The target was a D-isomer specific 2-hydroxyacid dehydrogenase family protein from Paracoccaceae, possibly one domain of it.

Target sequence: MTVLGLGELGSACAKMLAALNFRVTGWSRTPKSLPGIRCLSGEAGLSQALAEAEILVLLMPFTAETGNLLNADRIALMPAGAVVINPGRGPLIDDTALLAALDSGHLSNATLDVFRVEPLPADHPFWAHPGVTVTPHIAAETYPETAAVVVAENIRRAEAGEPLLYLVDRGRGY

Starting minibinder: SNFEFLDLDFFEKIKEVLKMAADGASDEDVREEAEKAFKEYDEQFPKDGNSPDGHFVRRLKRVLLEMLVEALLRRRR

Folding the sequences together gives this model.
Amino acid sequence: MTVLGLGELGSACAKMLAALNFRVTGWSRTPKSLPGIRCLSGEAGLSQALAEAEILVLLMPFTAETGNLLNADRIALMPAGAVVINPGRGPLIDDTALLAALDSGHLSNATLDVFRVEPLPADHPFWAHPGVTVTPHIAAETYPETAAVVVAENIRRAEAGEPLLYLVDRGRGY
Amino acid sequence: SNFEFLDLDFFEKIKEVLKMAADGASDEDVREEAEKAFKEYDEQFPKDGNSPDGHFVRRLKRVLLEMLVEALLRRRR
Repeated sequence: MTVLGLGELGSACAKMLAALNFRVTGWSRTPKSLPGIRCLSGEAGLSQALAEAEILVLLMPFTAETGNLLNADRIALMPAGAVVINPGRGPLIDDTALLAALDSGHLSNATLDVFRVEPLPADHPFWAHPGVTVTPHIAAETYPETAAVVVAENIRRAEAGEPLLYLVDRGRGY
Repeated sequence: SNFEFLDLDFFEKIKEVLKMAADGASDEDVREEAEKAFKEYDEQFPKDGNSPDGHFVRRLKRVLLEMLVEALLRRRR
């Protein structure tokens, strides 16, 4: 089992999962040490953490650097038949890449509590996809500080003439 | 801190649910026991009894465990 993100929430969840007798590998951008958890860091550590991720849990904050972190190239590093669990932030996953990997059977299933647009639009392909389980949005309501960070960075980017992060799709109601 | 006692009891119940799944119990039996454990947990930690410090972490752990049970049941072949 691999947990991406070893901040306050990610480390608490990783420790819980280890206490449930899972062999937990954790990943963070910078080095960390957690009792009973194999901690990897940096870009090489991410590739290794994904290569052994039969079960992947996404618990990293949403930032300019973490948007679409789980893309097609990174999904391809994962074991065949792996599962993805996202209780964290919707924009961490490239939805097109996720659906393609579920369609090909490379990923067994994805269990998602969070989405790029919330609430999840009724016509979104996740609702009907046999490889996707949509859960109630209980955890997503607990991350207001991440939204504020993205807004602040987008203000800075707009003033600097840089491309904005996570642009709202017109007609989706984001 | 003080919620550790209730968290440990809940986690032991989830360990039993995960063992049922590993021992080949039916999806219905595993889901039924999981739902029972989650219902008992939710009764002990109602939204009305707020603790600002633990609310987000406790809620996330509870949601993650529900998602994990479902993911493992669907992965079983």

All structures here were modeled, and every binding effect is a prediction, not a measurement.

Trial 1 applied K15L/V63Y to the starting design, the initial reference. Binder Lys15 had touched target Leu20 and hydrogen-bonded to the Ala19 backbone, while binder Val63 lay against Ile138. When the pair was introduced, predicted binding declined sharply. No reliable pose emerged, leaving the cause uncertain, though tyrosine may have been too bulky.

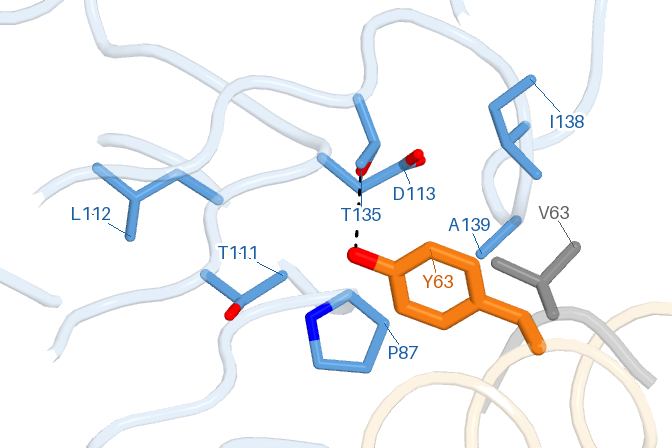
V63Y near target Pro87, Asp113 and Ile138, with old side chains gray, new ones orange and target residues blue. Only one of the repeated predictions is pictured each time, with dashes for its possible hydrogen bonds; the discussion ignores those that don't recur across predictions.

Trial 2 paired K15L with L60Y, replacing a leucine that contacted target Leu9, Cys13 and Leu59. With both present, the modeled hold was about unchanged, and the reference stayed. In a shifted pose, Leu15 retained target Leu20, Tyr60 met Leu9 and Ile138, and binder Arg59 gained a salt bridge to Glu141. Tolerance of K15L here pointed toward V63Y as the earlier problem.

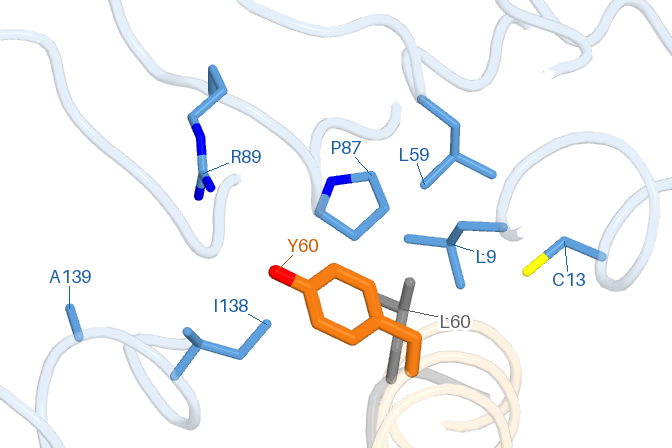
L60Y beside target Leu9, Cys13, Leu59 and Ile138.

Trial 3 looked at K61I/R74K/R75K. Binder Lys61 had touched target Ala12 and Met16, Arg74 had hydrogen-bonded to Thr133, and Arg75 had touched Val83 and paired with Glu54. The prediction was reduced binding. Ile61 kept only Met16, Lys74 rested on Asn109, and Lys75 traded the salt bridge for a Gly81 backbone bond. These losses may have added up.

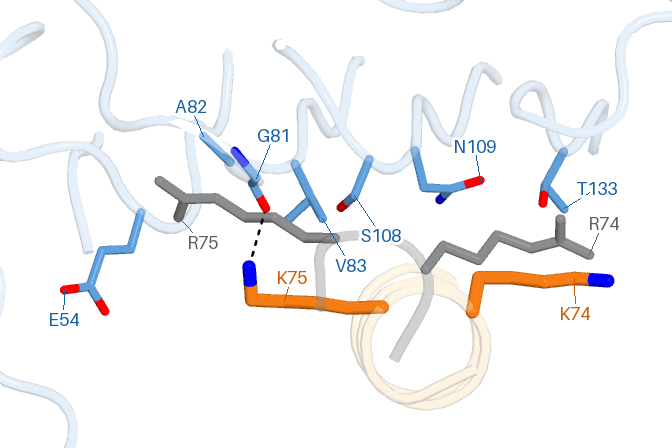
R74K/R75K near target Glu54, Gly81, Asn109 and Thr133.

Trial 4 made L60A/L65R/R77K. Binder Leu60 had covered target Leu9, Cys13 and Leu59, Leu65 had covered Met16 and Leu20, and Arg77 had no stable partner. Once these went in, computed binding fell steeply. The pose was unresolved, but shrinking one leucine and charging another plausibly spoiled the hydrophobic face.

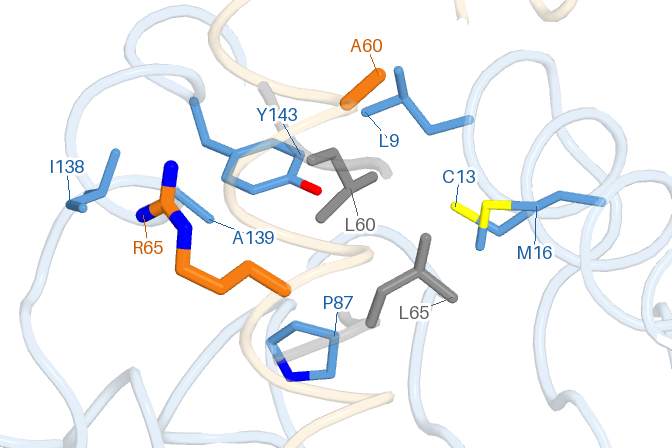
L60A/L65R overlaid on the reference pose near target Leu9, Cys13 and Met16.

Trial 5 introduced I14L/A71L, where binder Ile14 had met target Leu20 and Ala71 had met Ile85. With this pair, the predicted grip loosened greatly. No dependable placement was found; leucine may have needed more room than the alanine site offered.

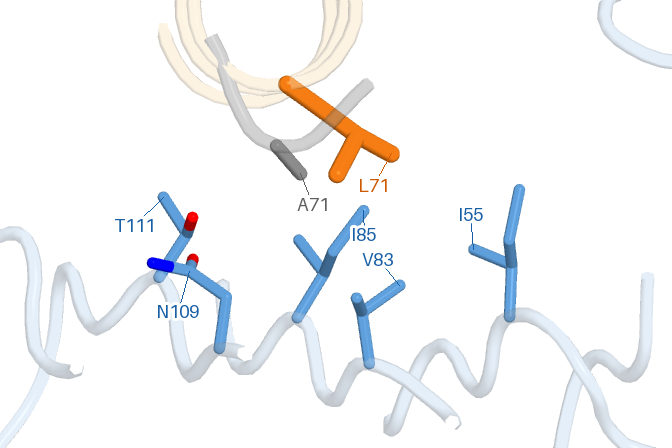
A71L near target Val83, Ile85 and Thr111.

Trial 6 examined F11W/K61W. Binder Phe11 had rested on target Met16 and Leu20, and Lys61 on Ala12 and Met16. The forecast was much weaker binding. The model settled on no clear pose, perhaps because two indole rings crowded the same target helix.

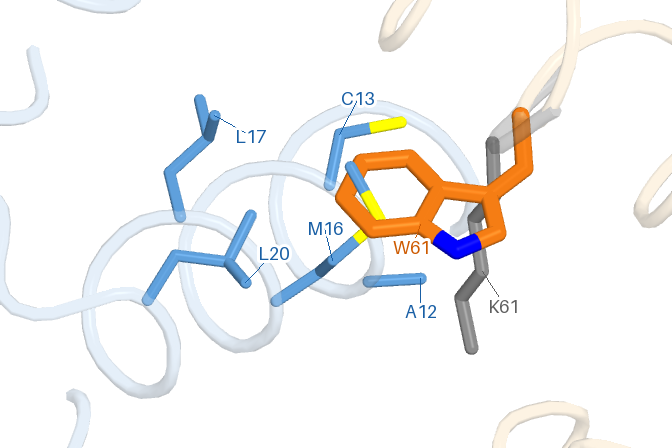
K61W overlaid on the reference pose beside target Ala12 and Met16.

Trial 7 combined K15H/F56A/M67Y. Binder Lys15 had engaged target Ala19 and Leu20, Phe56 had grazed Thr142, and Met67 had nestled among Ile85, Pro87, Thr111, Leu112 and Asp113. On substitution, predicted binding dropped heavily. Tyr67 hydrogen-bonded to Asp113 and Thr135 but lost Pro87 and Leu112. His15 lacked the backbone bond, Ala56 had no partner, and binder Leu68 left Ile85. A rigid ring probably fitted this pocket less well than flexible methionine.

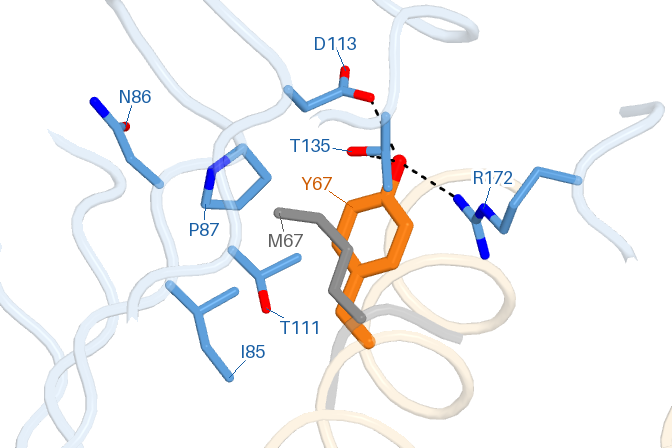
M67Y among target Ile85, Thr111, Asp113 and Thr135.

Trial 8 tested V63K/E66A. Binder Val63 had touched target Ile138, while Glu66 had no lasting contact. With both in place, the modeled hold tightened, and this became the reference. Lys63 lay along target Pro87, hydrogen-bonded to its backbone and formed a salt bridge with Asp113. Ala66 touched nothing consistently, so lysine's reach and charge seemed the likelier cause, although neither substitution was tested alone.

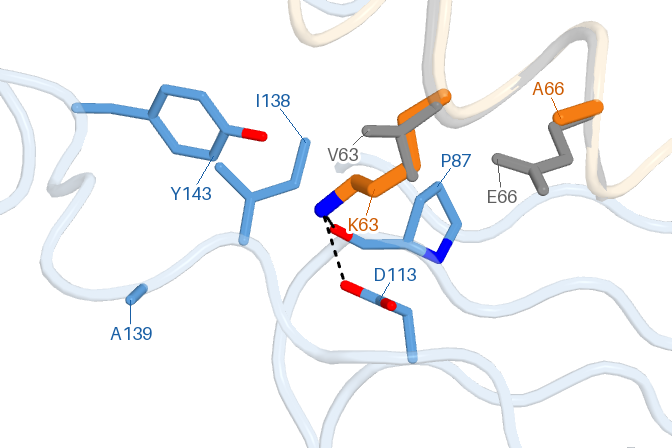
V63K/E66A near target Pro87, Asp113 and Ile138.

Trial 9 looked at F56R/M67Y/R74A. Binder Phe56 had no steady contact in this reference, Met67 occupied the pocket by target Ile85, and Arg74 engaged Asn109 and Thr133. The prediction was weaker binding. Arg56 paired with target Glu8 and Tyr67 bonded to Asp113, but Tyr67 lost Leu112 and Ala74 lost Thr133. Binder Lys63 also left Pro87, suggesting that tyrosine disturbed its neighbor.

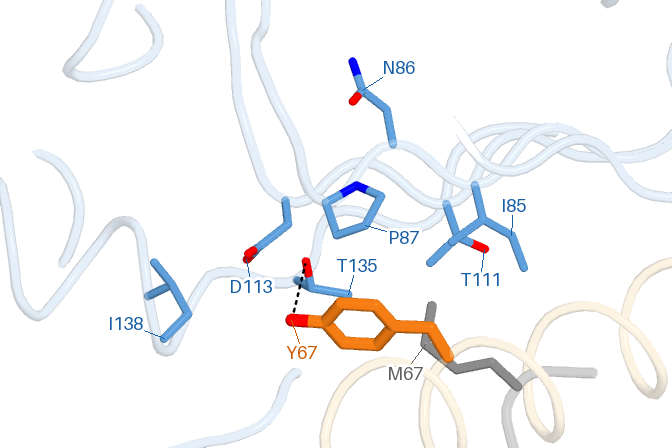
M67Y beside target Ile85, Pro87 and Asp113.

Trial 10 made K63E/L68I. Binder Lys63 had engaged target Pro87 and Asp113, and Leu68 had contacted Met1, Phe22, Ile55 and Ile85. When these were introduced, computed binding declined. Glu63 put a negative charge near Asp113, and Ile68 kept only Ile85. Both repulsion and poorer packing could have contributed.

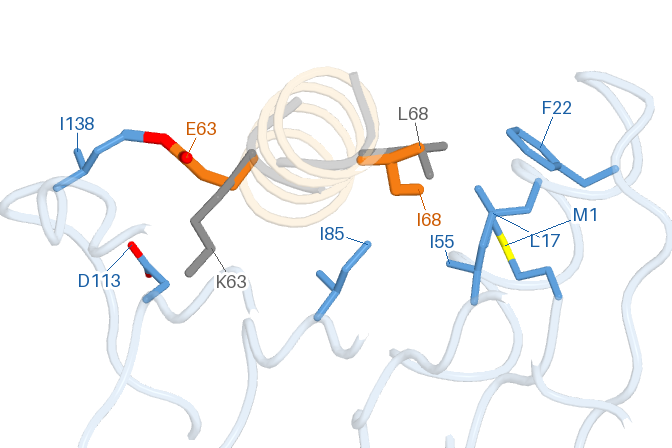
K63E/L68I near target Met1, Phe22, Ile85 and Asp113.

Trial 11 tried V57I/R74K. Binder Val57 had brushed target Leu9 and Ala12, while Arg74 engaged Asn109 and Thr133. With the pair present, the expected grip held, and the reference was retained. Ile57 reached Glu8 and Leu9. Lys74 preserved arginine's partners and added backbone bonds to Pro130 and Val132, apparently serving as an equivalent donor.

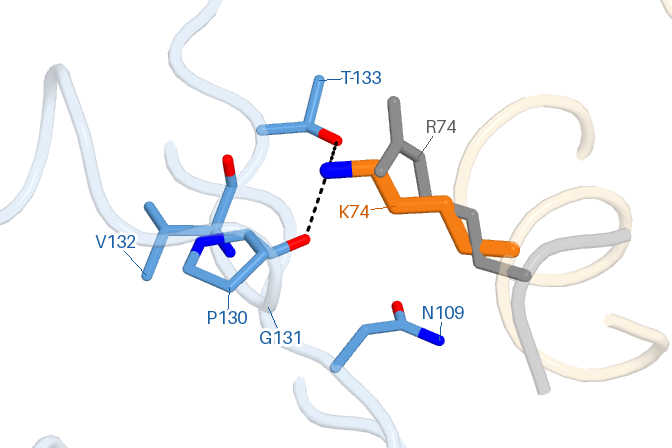
R74K beside target Asn109, Pro130, Val132 and Thr133.

Trial 12 examined F11E/F56E/L60M. Binder Phe11 had touched target Met16, Phe56 had no regular partner, and Leu60 had covered Leu9, Cys13 and Leu59. The forecast was little change in binding, so none was kept. The pose moved: Met60 added Pro87 and Glu56 met Leu9, while Glu11 only skimmed Leu20 and binder Leu64 lost Met16. Gains and losses may have canceled.

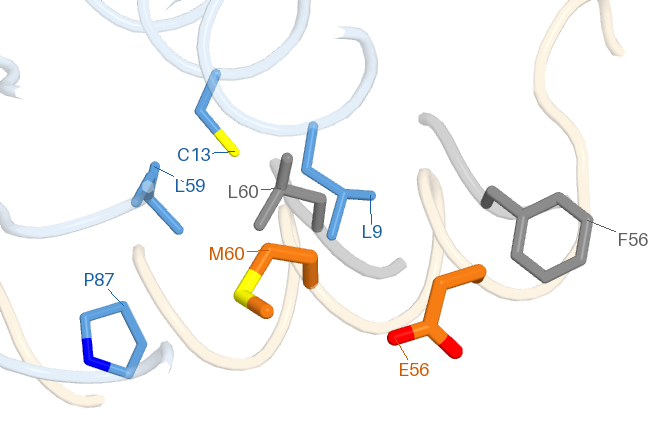
F56E/L60M near target Leu9, Cys13 and Pro87, with the old binder overlaid on the new pose.

Trial 13 combined F11A/L60M/A71I. Binder Phe11 and Leu60 had those same partners, and Ala71 had touched target Ile85 and bonded through its backbone to Asn109. Once these went in, predicted binding fell sharply. The pose shifted, with Ala11 scarcely reaching Leu20 and Met60 again adding Pro87. Ile71 gained Val83 and Thr111 but lost the Asn109 bond, and binder Leu68 left Ile55. Since trial 12 had tolerated Met60 and the loss of Phe11, bulk at 71 was the likeliest cause.

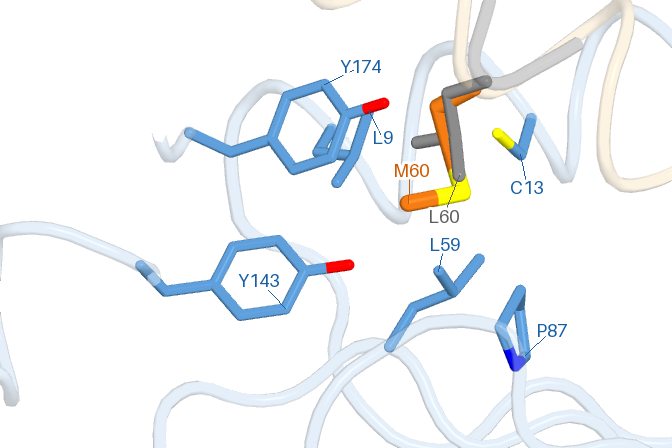
L60M among target Leu9, Cys13, Leu59 and Pro87.

Trial 14 introduced K15R/R75Y. Binder Lys15 had engaged target Ala19 and Leu20, and Arg75 had rested on Val83. With both present, the modeled hold loosened greatly. The new residues kept those contacts, though binder Ala71 lost its Asn109 bond. The contacts did not explain so large a drop.

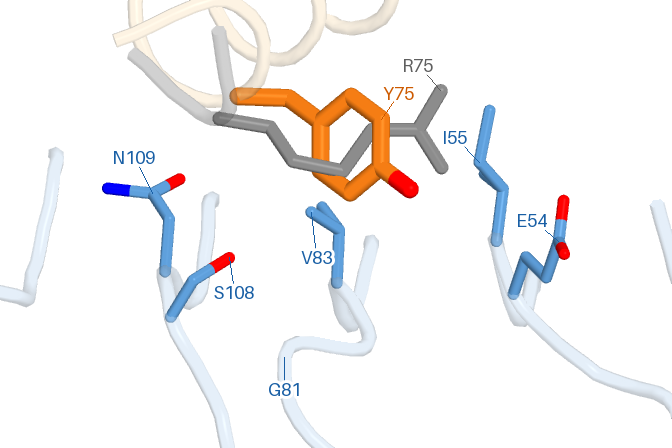
R75Y near target Glu54, Ile55 and Val83.

Trial 15 looked at V57R/K63Q/R74F. Binder Val57 had grazed target Leu9 and Ala12, Lys63 had engaged Pro87 and Asp113, and Arg74 had engaged Asn109 and Thr133. The prediction was reduced binding. In a shifted pose, Arg57 paired with Glu8, but Gln63 touched only Ile138, and Phe74 lay on Asn109 and Pro130 without bonding to Thr133. The lost polar anchors probably outweighed the gains.

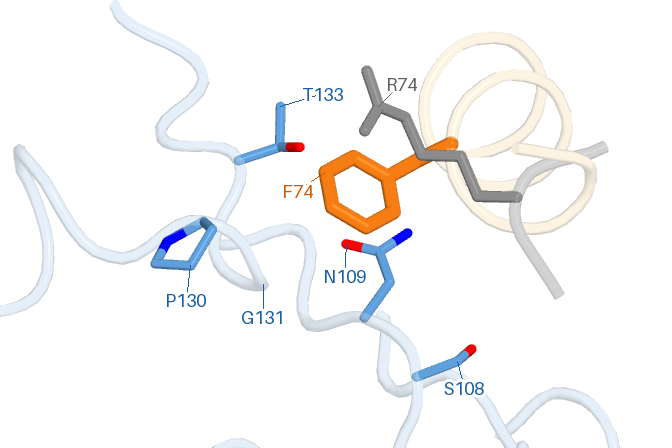
R74F near target Asn109, Pro130 and Thr133.

Trial 16 made H55L/K63H/L64H. Binder His55 had no stable contact, Lys63 had held target Pro87 and Asp113, and Leu64 had contacted Cys13, Met16 and Val57. When these were introduced, computed binding declined steeply. No trustworthy pose resulted; histidine probably matched neither lysine's reach and charge nor leucine's hydrophobicity.

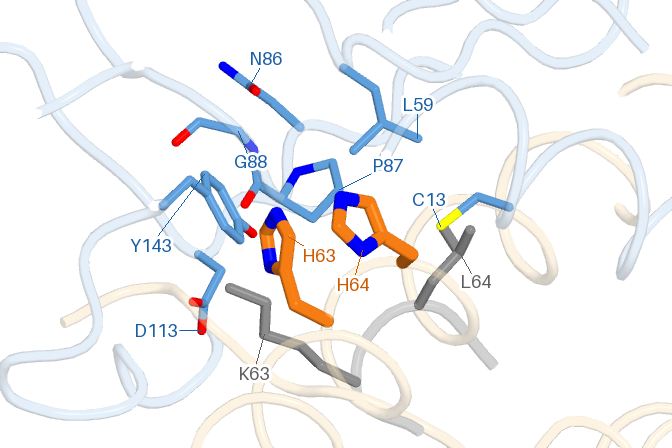
K63H/L64H overlaid on the reference pose near target Cys13, Pro87 and Asp113.

Trial 17 tested E35R/D53R/R74K. Binder Glu35 and Asp53 had no lasting partners, while Arg74 engaged target Asn109 and Thr133. With all three present, the predicted grip tightened, and this became the reference. Arg35, on the second helix, lay against target Arg172 and Gly173 and bonded to the Arg172 backbone, while binder Phe38 and Ala66 gained Tyr174. Arg53 formed a salt bridge with Glu8. Lys74 kept its partners and added a Pro130 backbone bond. As R74K had appeared neutral in trial 11, the arginines likely helped by widening the interface, though their shares were not separated.

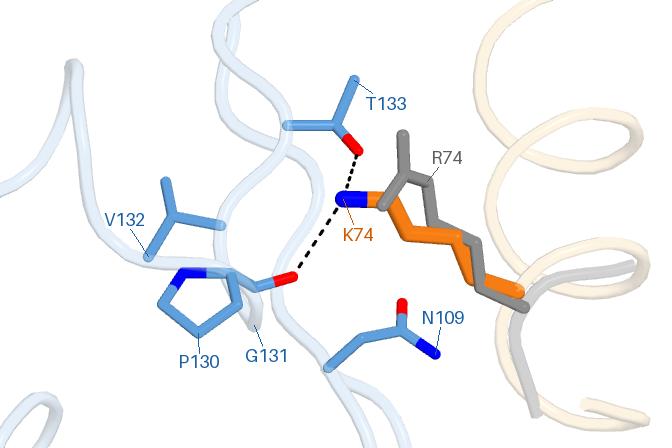
R74K beside target Asn109, Pro130 and Thr133.

Trial 18 examined V57I/R75K. Binder Val57 had lightly touched target Leu9 and Ala12, and Arg75 had rested on Ile55 and Val83. The forecast was essentially unchanged binding, and the reference stayed. Ile57 met Glu8 and Leu9, while Lys75 exchanged Ile55 for a Gly81 backbone bond, apparently an even trade.

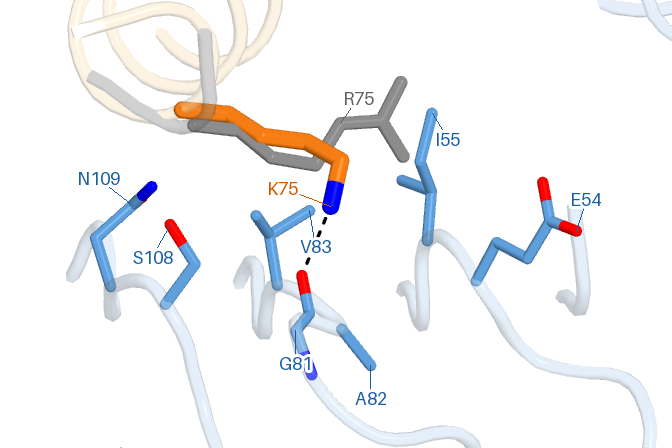
R75K near target Ile55, Gly81 and Val83.

The best design came from trial 17 and carried E35R/D53R/V63K/E66A/R74K. It had a confidently modeled interface and was predicted to bind better than the start.

Final minibinder: SNFEFLDLDFFEKIKEVLKMAADGASDEDVREEARKAFKEYDEQFPKDGNSPRGHFVRRLKRKLLAMLVEALLKRRR

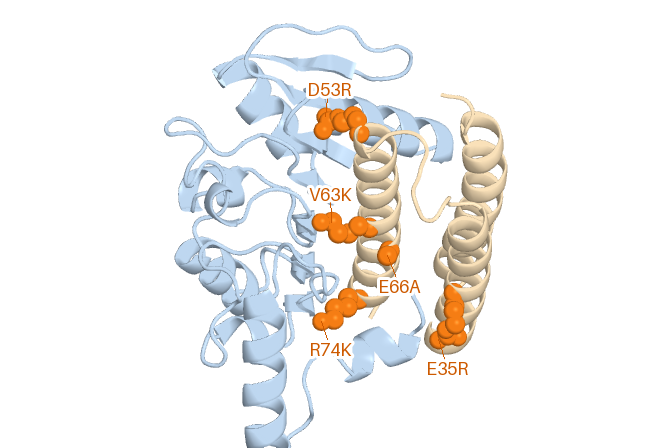
The final complex, with the target pale blue, the binder pale orange and side chains differing from the start as orange spheres.

Overall, the predictions favored a hydrophobic face on the binder's third helix: leucine or methionine at 60, leucines at 64, 65 and 68, flexible Met67 by target Ile85 and Pro87, and a small Ala71. On the first helix, binder Phe11, Ile14, Lys15 and Leu18 covered target Met16, Leu20 and Phe22, with some latitude at 11 and 15.

Around that core, they favored long, positively charged side chains: Lys63 for target Asp113 and the Pro87 backbone, lysine or arginine at 74 for Thr133 and at 75 by Val83, Arg53 for Glu8, and Arg35 for the backbone of the target's tail. They disfavored designs with bulk at 71, tyrosine at 67 or 75, tryptophans at 11 and 61, polar residues at 64 or 65, or an acidic, aromatic or glutamine replacement at 63, although each was tested only alongside other substitutions.